Sequence changes in a minibinder against UPF0102 protein G01um101430_65

The target was the bacterial UPF0102 protein G01um101430_65, with the sequence: MQGKQLGSFGEKIAENFLKKRGYKILDRNYYSKFAAGPLRGEVDIVAKRDNVISFIEVKTLLSQEAFLPEDKVDWKKQRKLVRTAESWLMKNRIPLESPWQIDVVAIITDFSRKSAKIRHFKNAIC

The starting design was a minibinder of 76 residues: DDEEVISLEALIKMQKEFQKDLMEMLFKLMSNSSGGGNSKKRKEAIEKLMKDYKINEAFLKILEAMLANNPDVDLD

This is the structural model for those sequences.
């Protein structure tokens, strides 16, 4: 495995969360080789369960009401994520017609309850 | 649906373990004197890992401050 980087703390939490739920981690911190600079997209975690490949964006939010499930991700960000996911599939010789999706895992701290909530939003970007 | 709740105390514990892992990886990179082709790539990897370490340390300080400054019910 070449070029893997140590993930951030949030990515570690998300990875553990996914493994508990039967996901197999296929890659971490993947960057598209076809883009550079501000056009370069990144996928935090690539995981698989039930024959579906999930490309996961991890978000860490320090807010009591920070997260509404993001169904309104910035258009440019959505395009970068899709392109990066397709790049990963092509690199790994997996047909683009294979079942895959882009998910969000949000880690939301709640100071009043002295806790954090981890939420997995499947297929969050169409 | 797919969610889990963890305490700030558990979160801090996990973050401290992650910090230890970062330090161990940094140690291994610094101990590998003859590996890794050129020294520029190794230096860049070390610099990135040190940056990640500092970011994680700052986040841990924030979490610990939240736990202390938001005590349970009774402040009196």
């Amino acid at each position: 495995m070449q070029g893997k980087q140590l993930g951030s703390f949030g990515e570690k939490i998300a990875e553990n969360f996914l493994k508990k739920r039967g996901y197999k981690i296929l890659d971490r911190n993947y960057y598209s080789k076809f883009a550079a600079g501000p056009l370069r997209g990144e996928v935090d975690i690539v995981a698989k369960r039930d024959n579906v490949i999930s490309f996961i964006e991890v978000k860490t939010l320090l807010s009591q009401e920070a997260f509404l499930p993001e169904d309104k991700v910035d258009w440019k960000k959505q395009r970068k994520l899709v392109r990066t996911a397709e790049s990963w599939l092509m690199k790994n010789r997996i047909p683009l017609e294979s079942p895959w999706q882009i998910d969000v895992v949000a880690i939301i701290t709640d100071f009043s309850r002295k806790s954090a909530k981890i939420r997995h939003f499947k297929n969050a970007i169409c | 649906d797919d969610e889990e709740v963890i305490s700030l105390e558990a979160l801090i514990k996990m973050q401290k373990e992650f910090q230890k892992d970062l330090m161990e990886m940094l140690f291994k990179l610094m101990s590998n004197s003859s590996g890794g082709g050129n020294s520029k790539k190794r230096k860049e990897a070390i610099e990135k890992l040190m940056k990640d370490y500092k970011i994680n340390e700052a986040f841990l300080k924030i979490l610990e401050a939240m736990l202390a400054n938001n005590p349970d019910v009774d402040l009196d």

All structures were predicted, and effects on binding were judged from those models rather than measured.

In the first round, under L67I, predicted affinity for the target held steady. L67, in the binder's second helix, had rested against target K114, whereas isoleucine only grazed it. That contact appeared to matter little, and the starting sequence remained the working design.

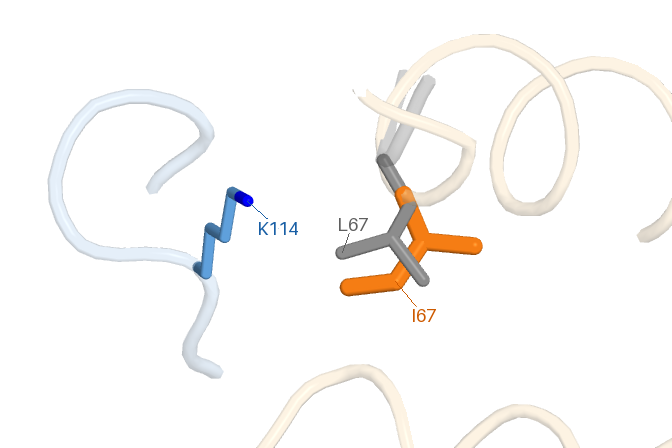
L67I beside target K114, with the old side chain in gray, the new one in orange and the target in blue. In every panel, a dashed line is a polar contact in that particular model; the text counts only contacts that most of the models share.

For L8F, F59I and M66D together, the predicted outcome was no change in affinity. In the first helix, F8 kept leucine's backbone hydrogen bond and packing with target K114 and also reached target T109, F111 and S115. In the second helix, I59 lost contact with target L62, while D66 exchanged packing on target F111 for a salt bridge to K114. Gains and losses may have cancelled, and none of the changes was kept.

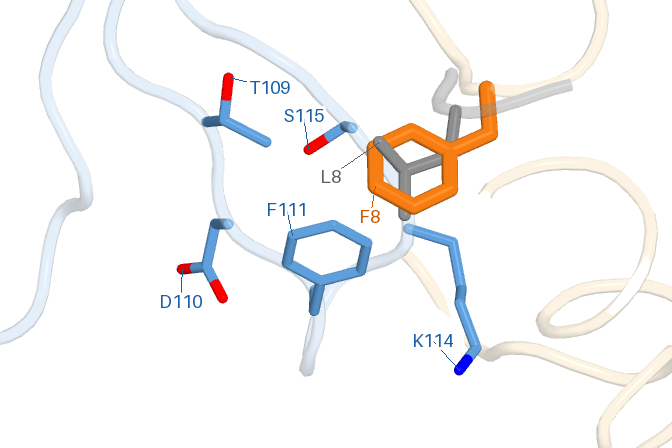
L8F with target T109, D110, F111, K114 and S115.

In the variant with E4Y and K48H, modelled binding was weaker than in the working design, and the pair was dropped. E4, on the binder's strand, had formed salt bridges with target K20 and R21, which a neutral tyrosine cannot replace. Binder K48 had no lasting target contact. This made E4Y the likelier cause, although it was not tested alone and the variant could not be placed reliably on the target.

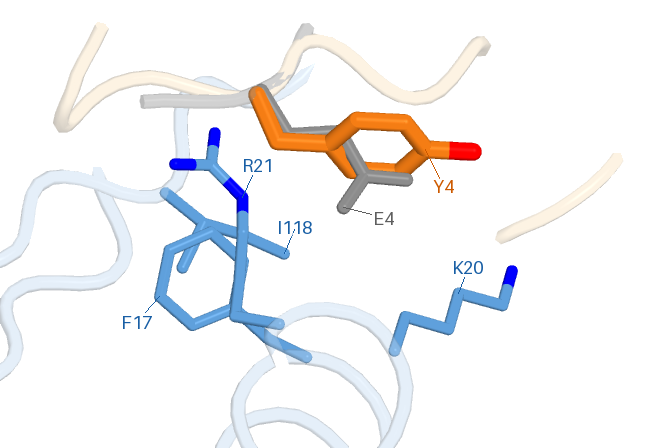
E4Y with target F17, K20, R21 and I118.

Under N70H, computed affinity stayed level. The loop asparagine had only brushed target F111 and K114, and the larger histidine settled against K114. Elsewhere, binder F59 gained target T109 while binder F18 lost target K12. The change was not retained.

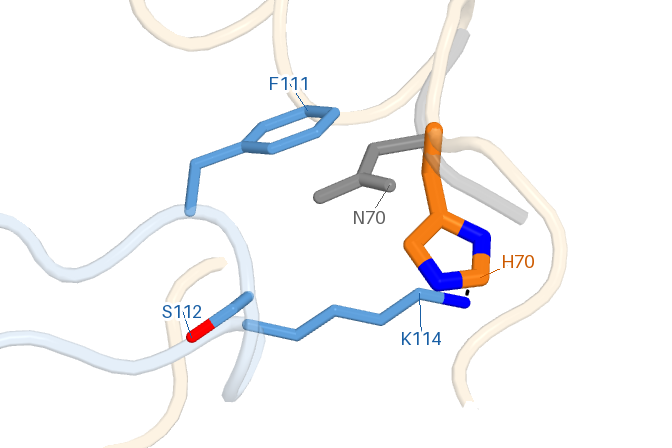
N70H near target F111, S112 and K114.

For I6V, N70D and P71I, the prediction was unchanged affinity. The shorter V6 kept the strand's backbone hydrogen bond to target A116 but no longer packed against that residue. In the binder's loop, D70 made no stable contact, and I71 met the ring of target F111. One hydrophobic contact had in effect replaced another, and the working design stood.

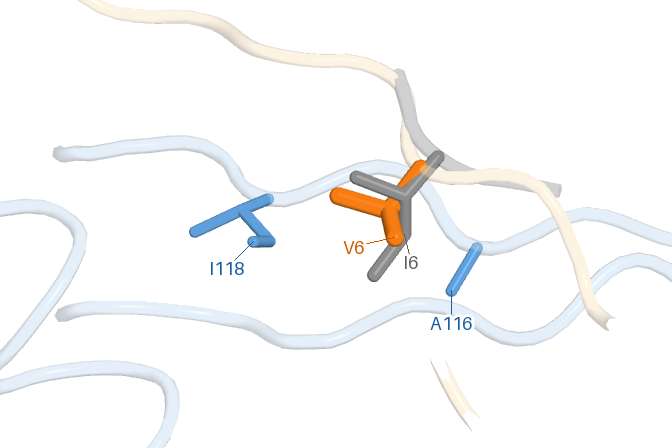
I6V beside target A116 and I118.

In the variant with D2H, M25N and M66I, binding was predicted to be about as strong as in the working design. H2 preserved the backbone hydrogen bond to target H120 but gave up the salt bridge to target K122, perhaps offset by a new one between binder E3 and target K117. Binder position 25 stayed off the interface, and I66 covered target F111 as methionine had. The set was left aside.

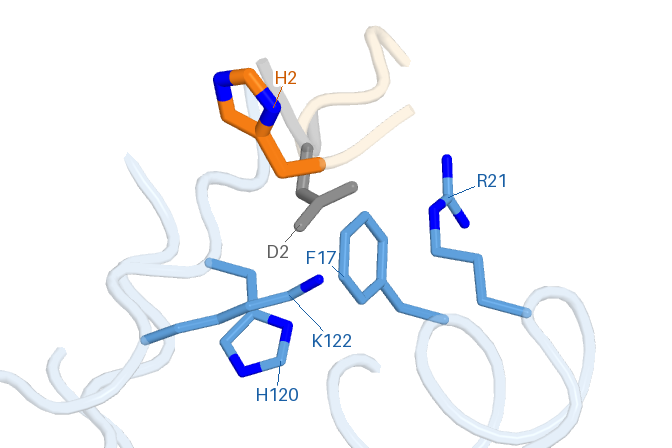
D2H with target F17, R21, H120 and K122.

Under S7T, expected affinity held steady. Both serine and threonine at this strand position barely reached target K114 and S115. The second helix gained contacts with target L6, T109 and F111, while the first lost some with target F9 and I13, which suggested a shift without net benefit. Serine was kept.

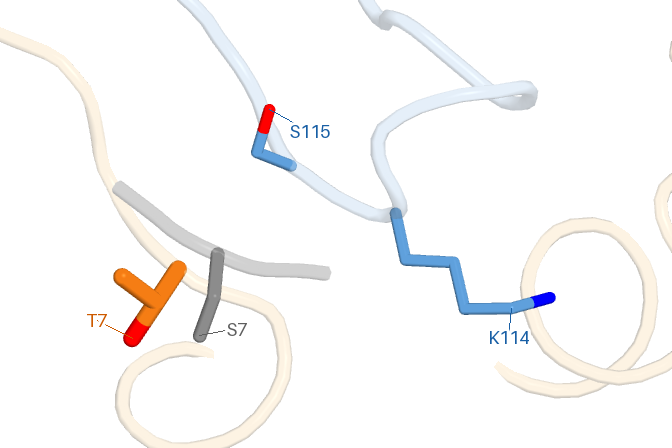
S7T beside target K114 and S115.

For D21F, the predicted outcome was no change in affinity. Neither side chain at this first-helix position engaged the target consistently, so the added ring apparently found nothing to cover. Aspartate stayed.

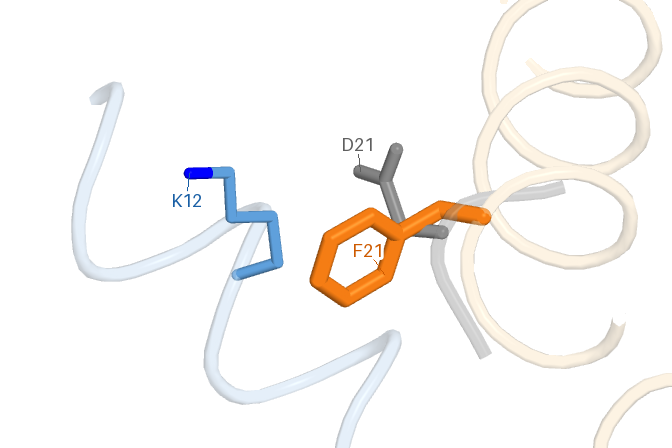
D21F near target K12.

In the F18H variant, modelled binding roughly matched that of the working design. F18, in the first helix, had lain against target S8, F9 and K12. Histidine lost K12 but kept the other two and added a hydrogen bond to S8, which a phenyl ring cannot offer. Binder D52 also bonded to the backbone of target S8. The trade seemed even, and it was not adopted in this round.

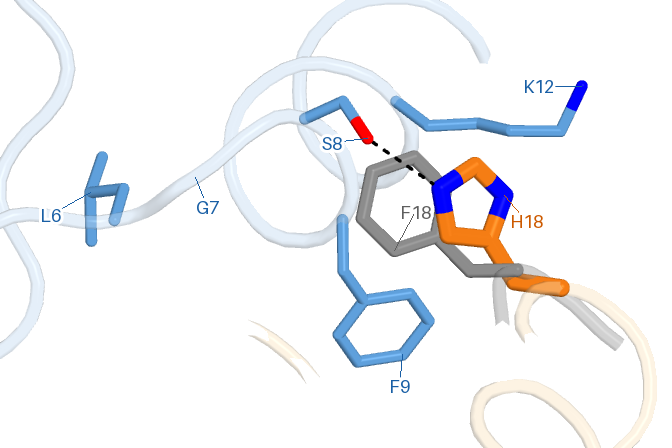
F18H with target L6, G7, S8, F9 and K12.

Under I55N and V73P, predicted affinity was essentially unmoved. In the second helix, N55 just reached target Q5, where isoleucine had made no stable contact, and loop position 73 remained clear of the target. The working design was left as it was.

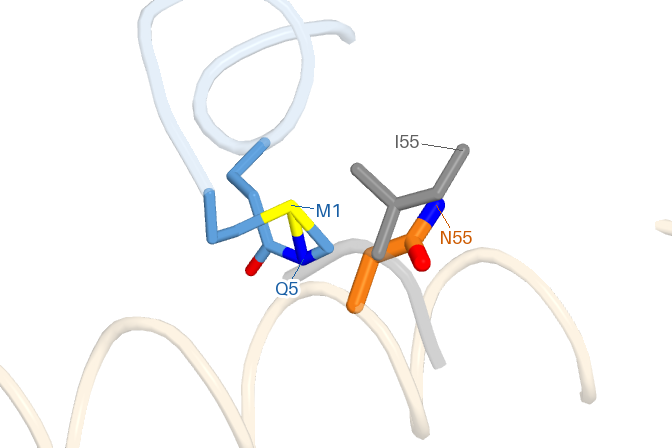
I55N near target M1 and Q5.

For N56F, the predicted outcome was a loss of affinity, and the change was discarded. N56, in the second helix, had only lightly touched target F9. A bulky ring may not have fitted where the small polar amide sat, but the variant's placement was too uncertain to confirm this.

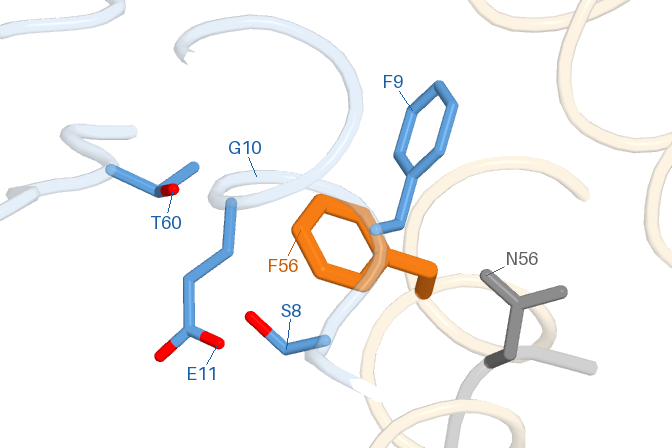
N56F laid onto the earlier design's pose, with target S8, F9, G10, E11 and T60.

In the variant with E4P, I6L and L8F, computed binding was weaker than in the working design, and the set was rejected. No dependable complex emerged. All three original residues had made backbone hydrogen bonds, to target I118, A116 and K114 respectively. Proline lacks both an amide hydrogen and glutamate's charge, so it plausibly disrupted strand pairing along with the salt bridges to target K20 and R21, though its effect was not isolated.

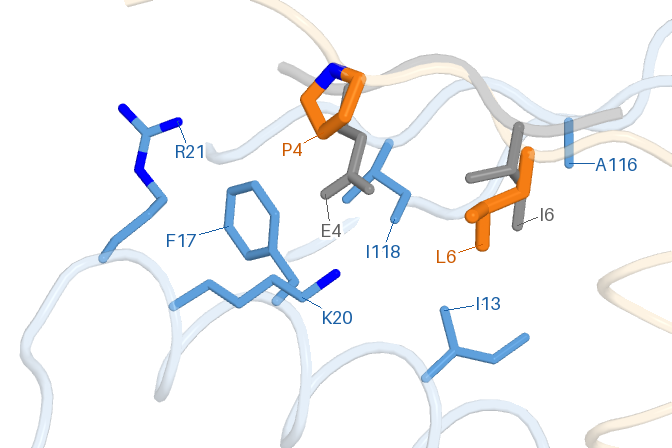
E4P and I6L with target I13, F17, K20, R21, A116 and I118.

Under E3S and N56D, predicted affinity went down, and neither change was kept. E3, on the strand, had packed and formed a salt bridge with target R119, a role for which serine is short and lacks the charge. N56D put a charge near target F9, where burial could be costly. Either might have been responsible, and the model gave no trustworthy arrangement to inspect.

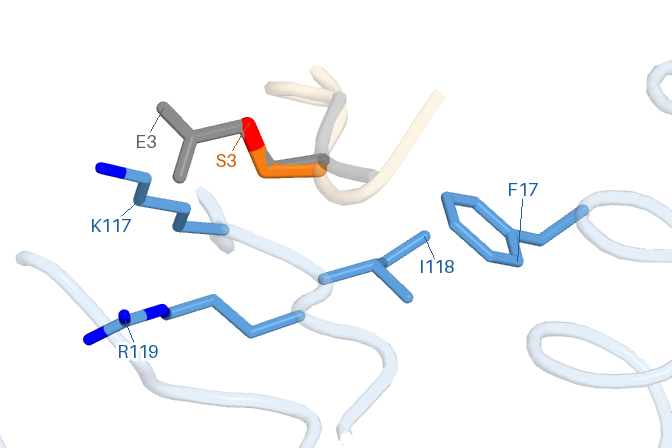
E3S with target F17, K117, I118 and R119.

For L8F, F18H and V73P together, the predicted outcome was a gain of affinity, and this variant became the working design. F8 extended leucine's contact with target K114 to F111 and S115. H18 gave up target K12 but hydrogen-bonded to target S8, whose backbone also bonded to binder D52. P73, like valine, stayed off the target. No earlier variant containing any of these changes had improved, so broader packing and new polar contacts may have helped only in combination.

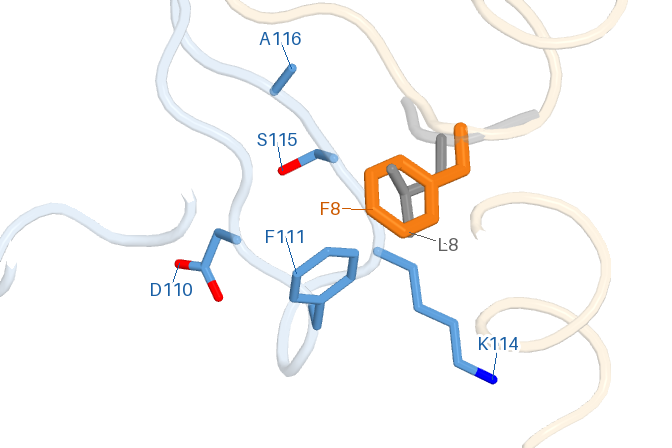
L8F with target D110, F111, K114, S115 and A116.

In the variant with D1I and F8M, modelled binding was weaker than in the working design, which was retained. At the binder's N terminus, a hydrogen bond to target R21 gave way to packing on target F121. M8 still held target K114 and S115 but lost F111. Losing that contact between aromatic residues was a plausible cause, but could not be separated from the terminal change.

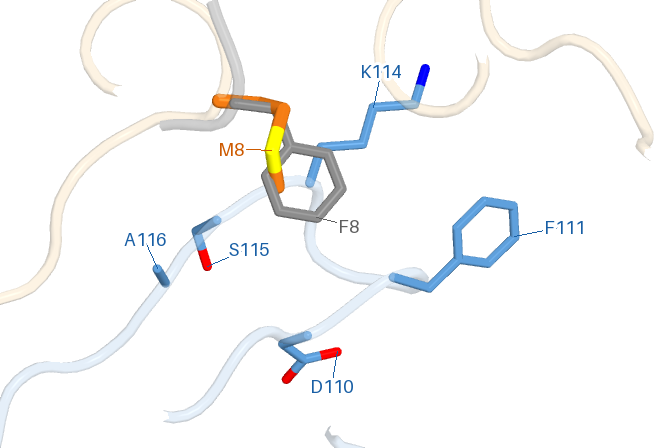
F8M with target D110, F111, K114, S115 and A116.

Under I6L and L11M, predicted affinity went up, and both changes were carried forward. L6 kept isoleucine's backbone bond to target A116 and its packing on target I118. In the first helix, M11 retained target F9 and exchanged target I13 for A116, while binder F8 gained target T109. The reshaped side chains may have fitted this hydrophobic patch more comfortably, though neither could be credited alone. The result also pointed to proline as the problem in the earlier E4P variant.

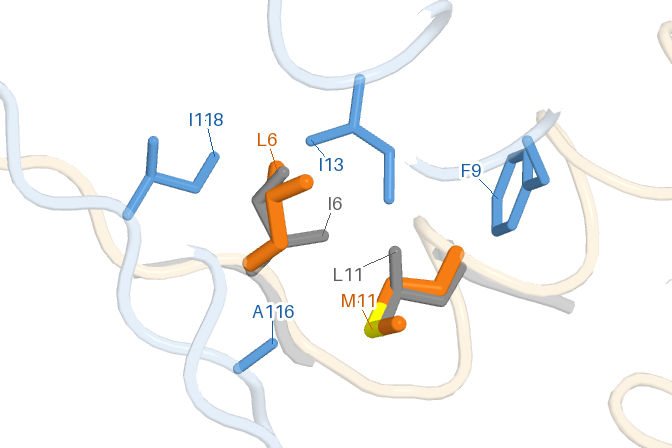
I6L and L11M with target F9, I13, A116 and I118.

For V5I, the prediction was no change in affinity. Valine on the strand had skimmed target S115 and A116, and the longer isoleucine leaned on target K117. Contact with a flexible lysine apparently added little, and valine remained.

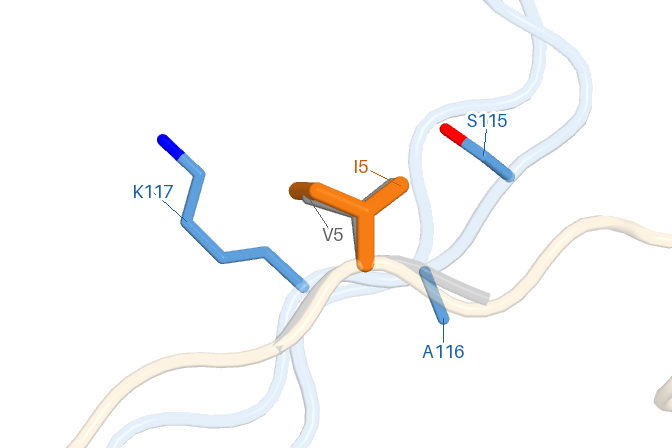
V5I beside target S115, A116 and K117.

In the Q15A variant, binding was predicted to be stronger than in the working design, which it replaced. Alanine, in the first helix, lay against target F9 as glutamine had. Binder D21 gained a salt bridge to target K12 and binder I55 reached target L6, while binder M11 and N56 lost their packing and hydrogen bond, respectively, with F9. A small, helix-favoring residue may have let the helices settle differently around that ring.

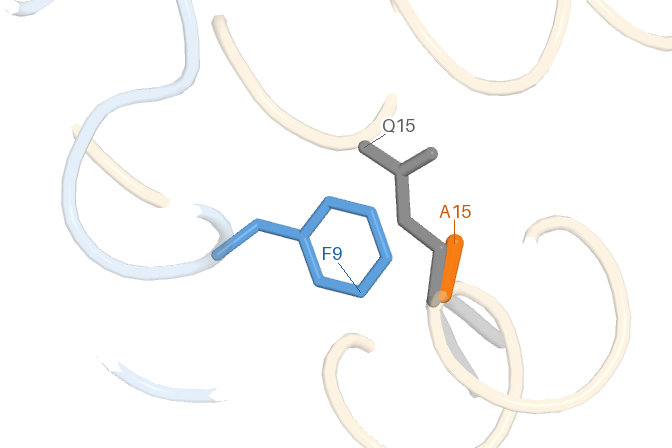
Q15A beside target F9.

Under S7E and H18M, predicted affinity fell sharply, and the pair was rejected. E7, like serine, made only glancing contacts. M18 packed against target S8, F9 and K12 but lost histidine's hydrogen bond to S8. A hydrogen bond from binder D52 to that serine also disappeared, as did the salt bridge from binder D21 to target K12. Disruption of this polar cluster was a likely explanation, although phenylalanine had matched histidine in the starting design and S7E may have contributed.

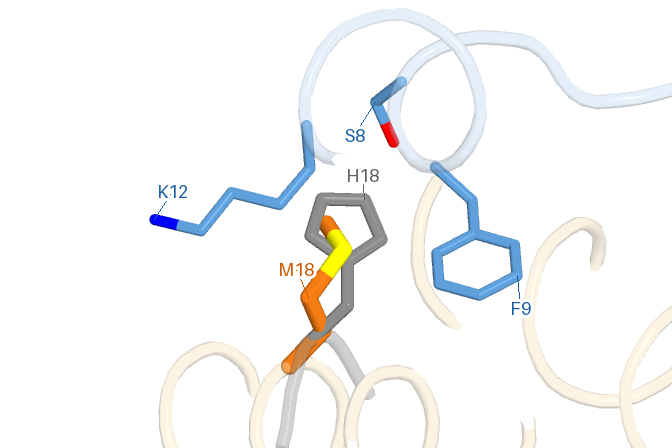
H18M with target S8, F9 and K12.

The best design overall carried I6L, L8F, L11M, Q15A, F18H and V73P, and was predicted to bind far better than the start, with a confidently modelled interface. Its sequence was: DDEEVLSFEAMIKMAKEHQKDLMEMLFKLMSNSSGGGNSKKRKEAIEKLMKDYKINEAFLKILEAMLANNPDPDLD

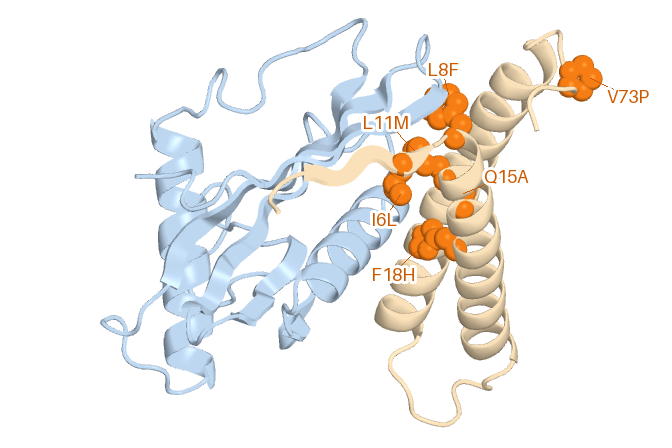
The final complex, with the target in pale blue, the binder in pale orange and side chains differing from the start as orange spheres.

Taken together, the predictions favored a binder whose N-terminal backbone, at positions 2, 4, 6 and 8, paired with target H120, I118, A116 and K114. Acidic side chains suited the basic residues alongside, with E3 facing target R119 and E4 facing target K20 and R21, whereas the charge at position 2 seemed dispensable. The preferred hydrophobic set comprised leucine at 6 against target I118, phenylalanine at 8 against target F111, methionine at 11 against target A116 and a small alanine at 15 against target F9, the only gain traced to a single change. Binder M14, F59, I62 and M66 supplied further packing. Polar partners completed the site, with binder H18 and D52 bonding to target S8 and binder D21 pairing with target K12.

The predictions disfavored a bulky ring at binder position 56. With less certainty, because the changes came in groups, they also argued against removing the glutamates at 3 and 4, placing proline in the strand, adding a charge at 56, or replacing the rings at 8 and 18 with methionine. Extra contacts at positions 5, 70 and 71 brought no predicted benefit.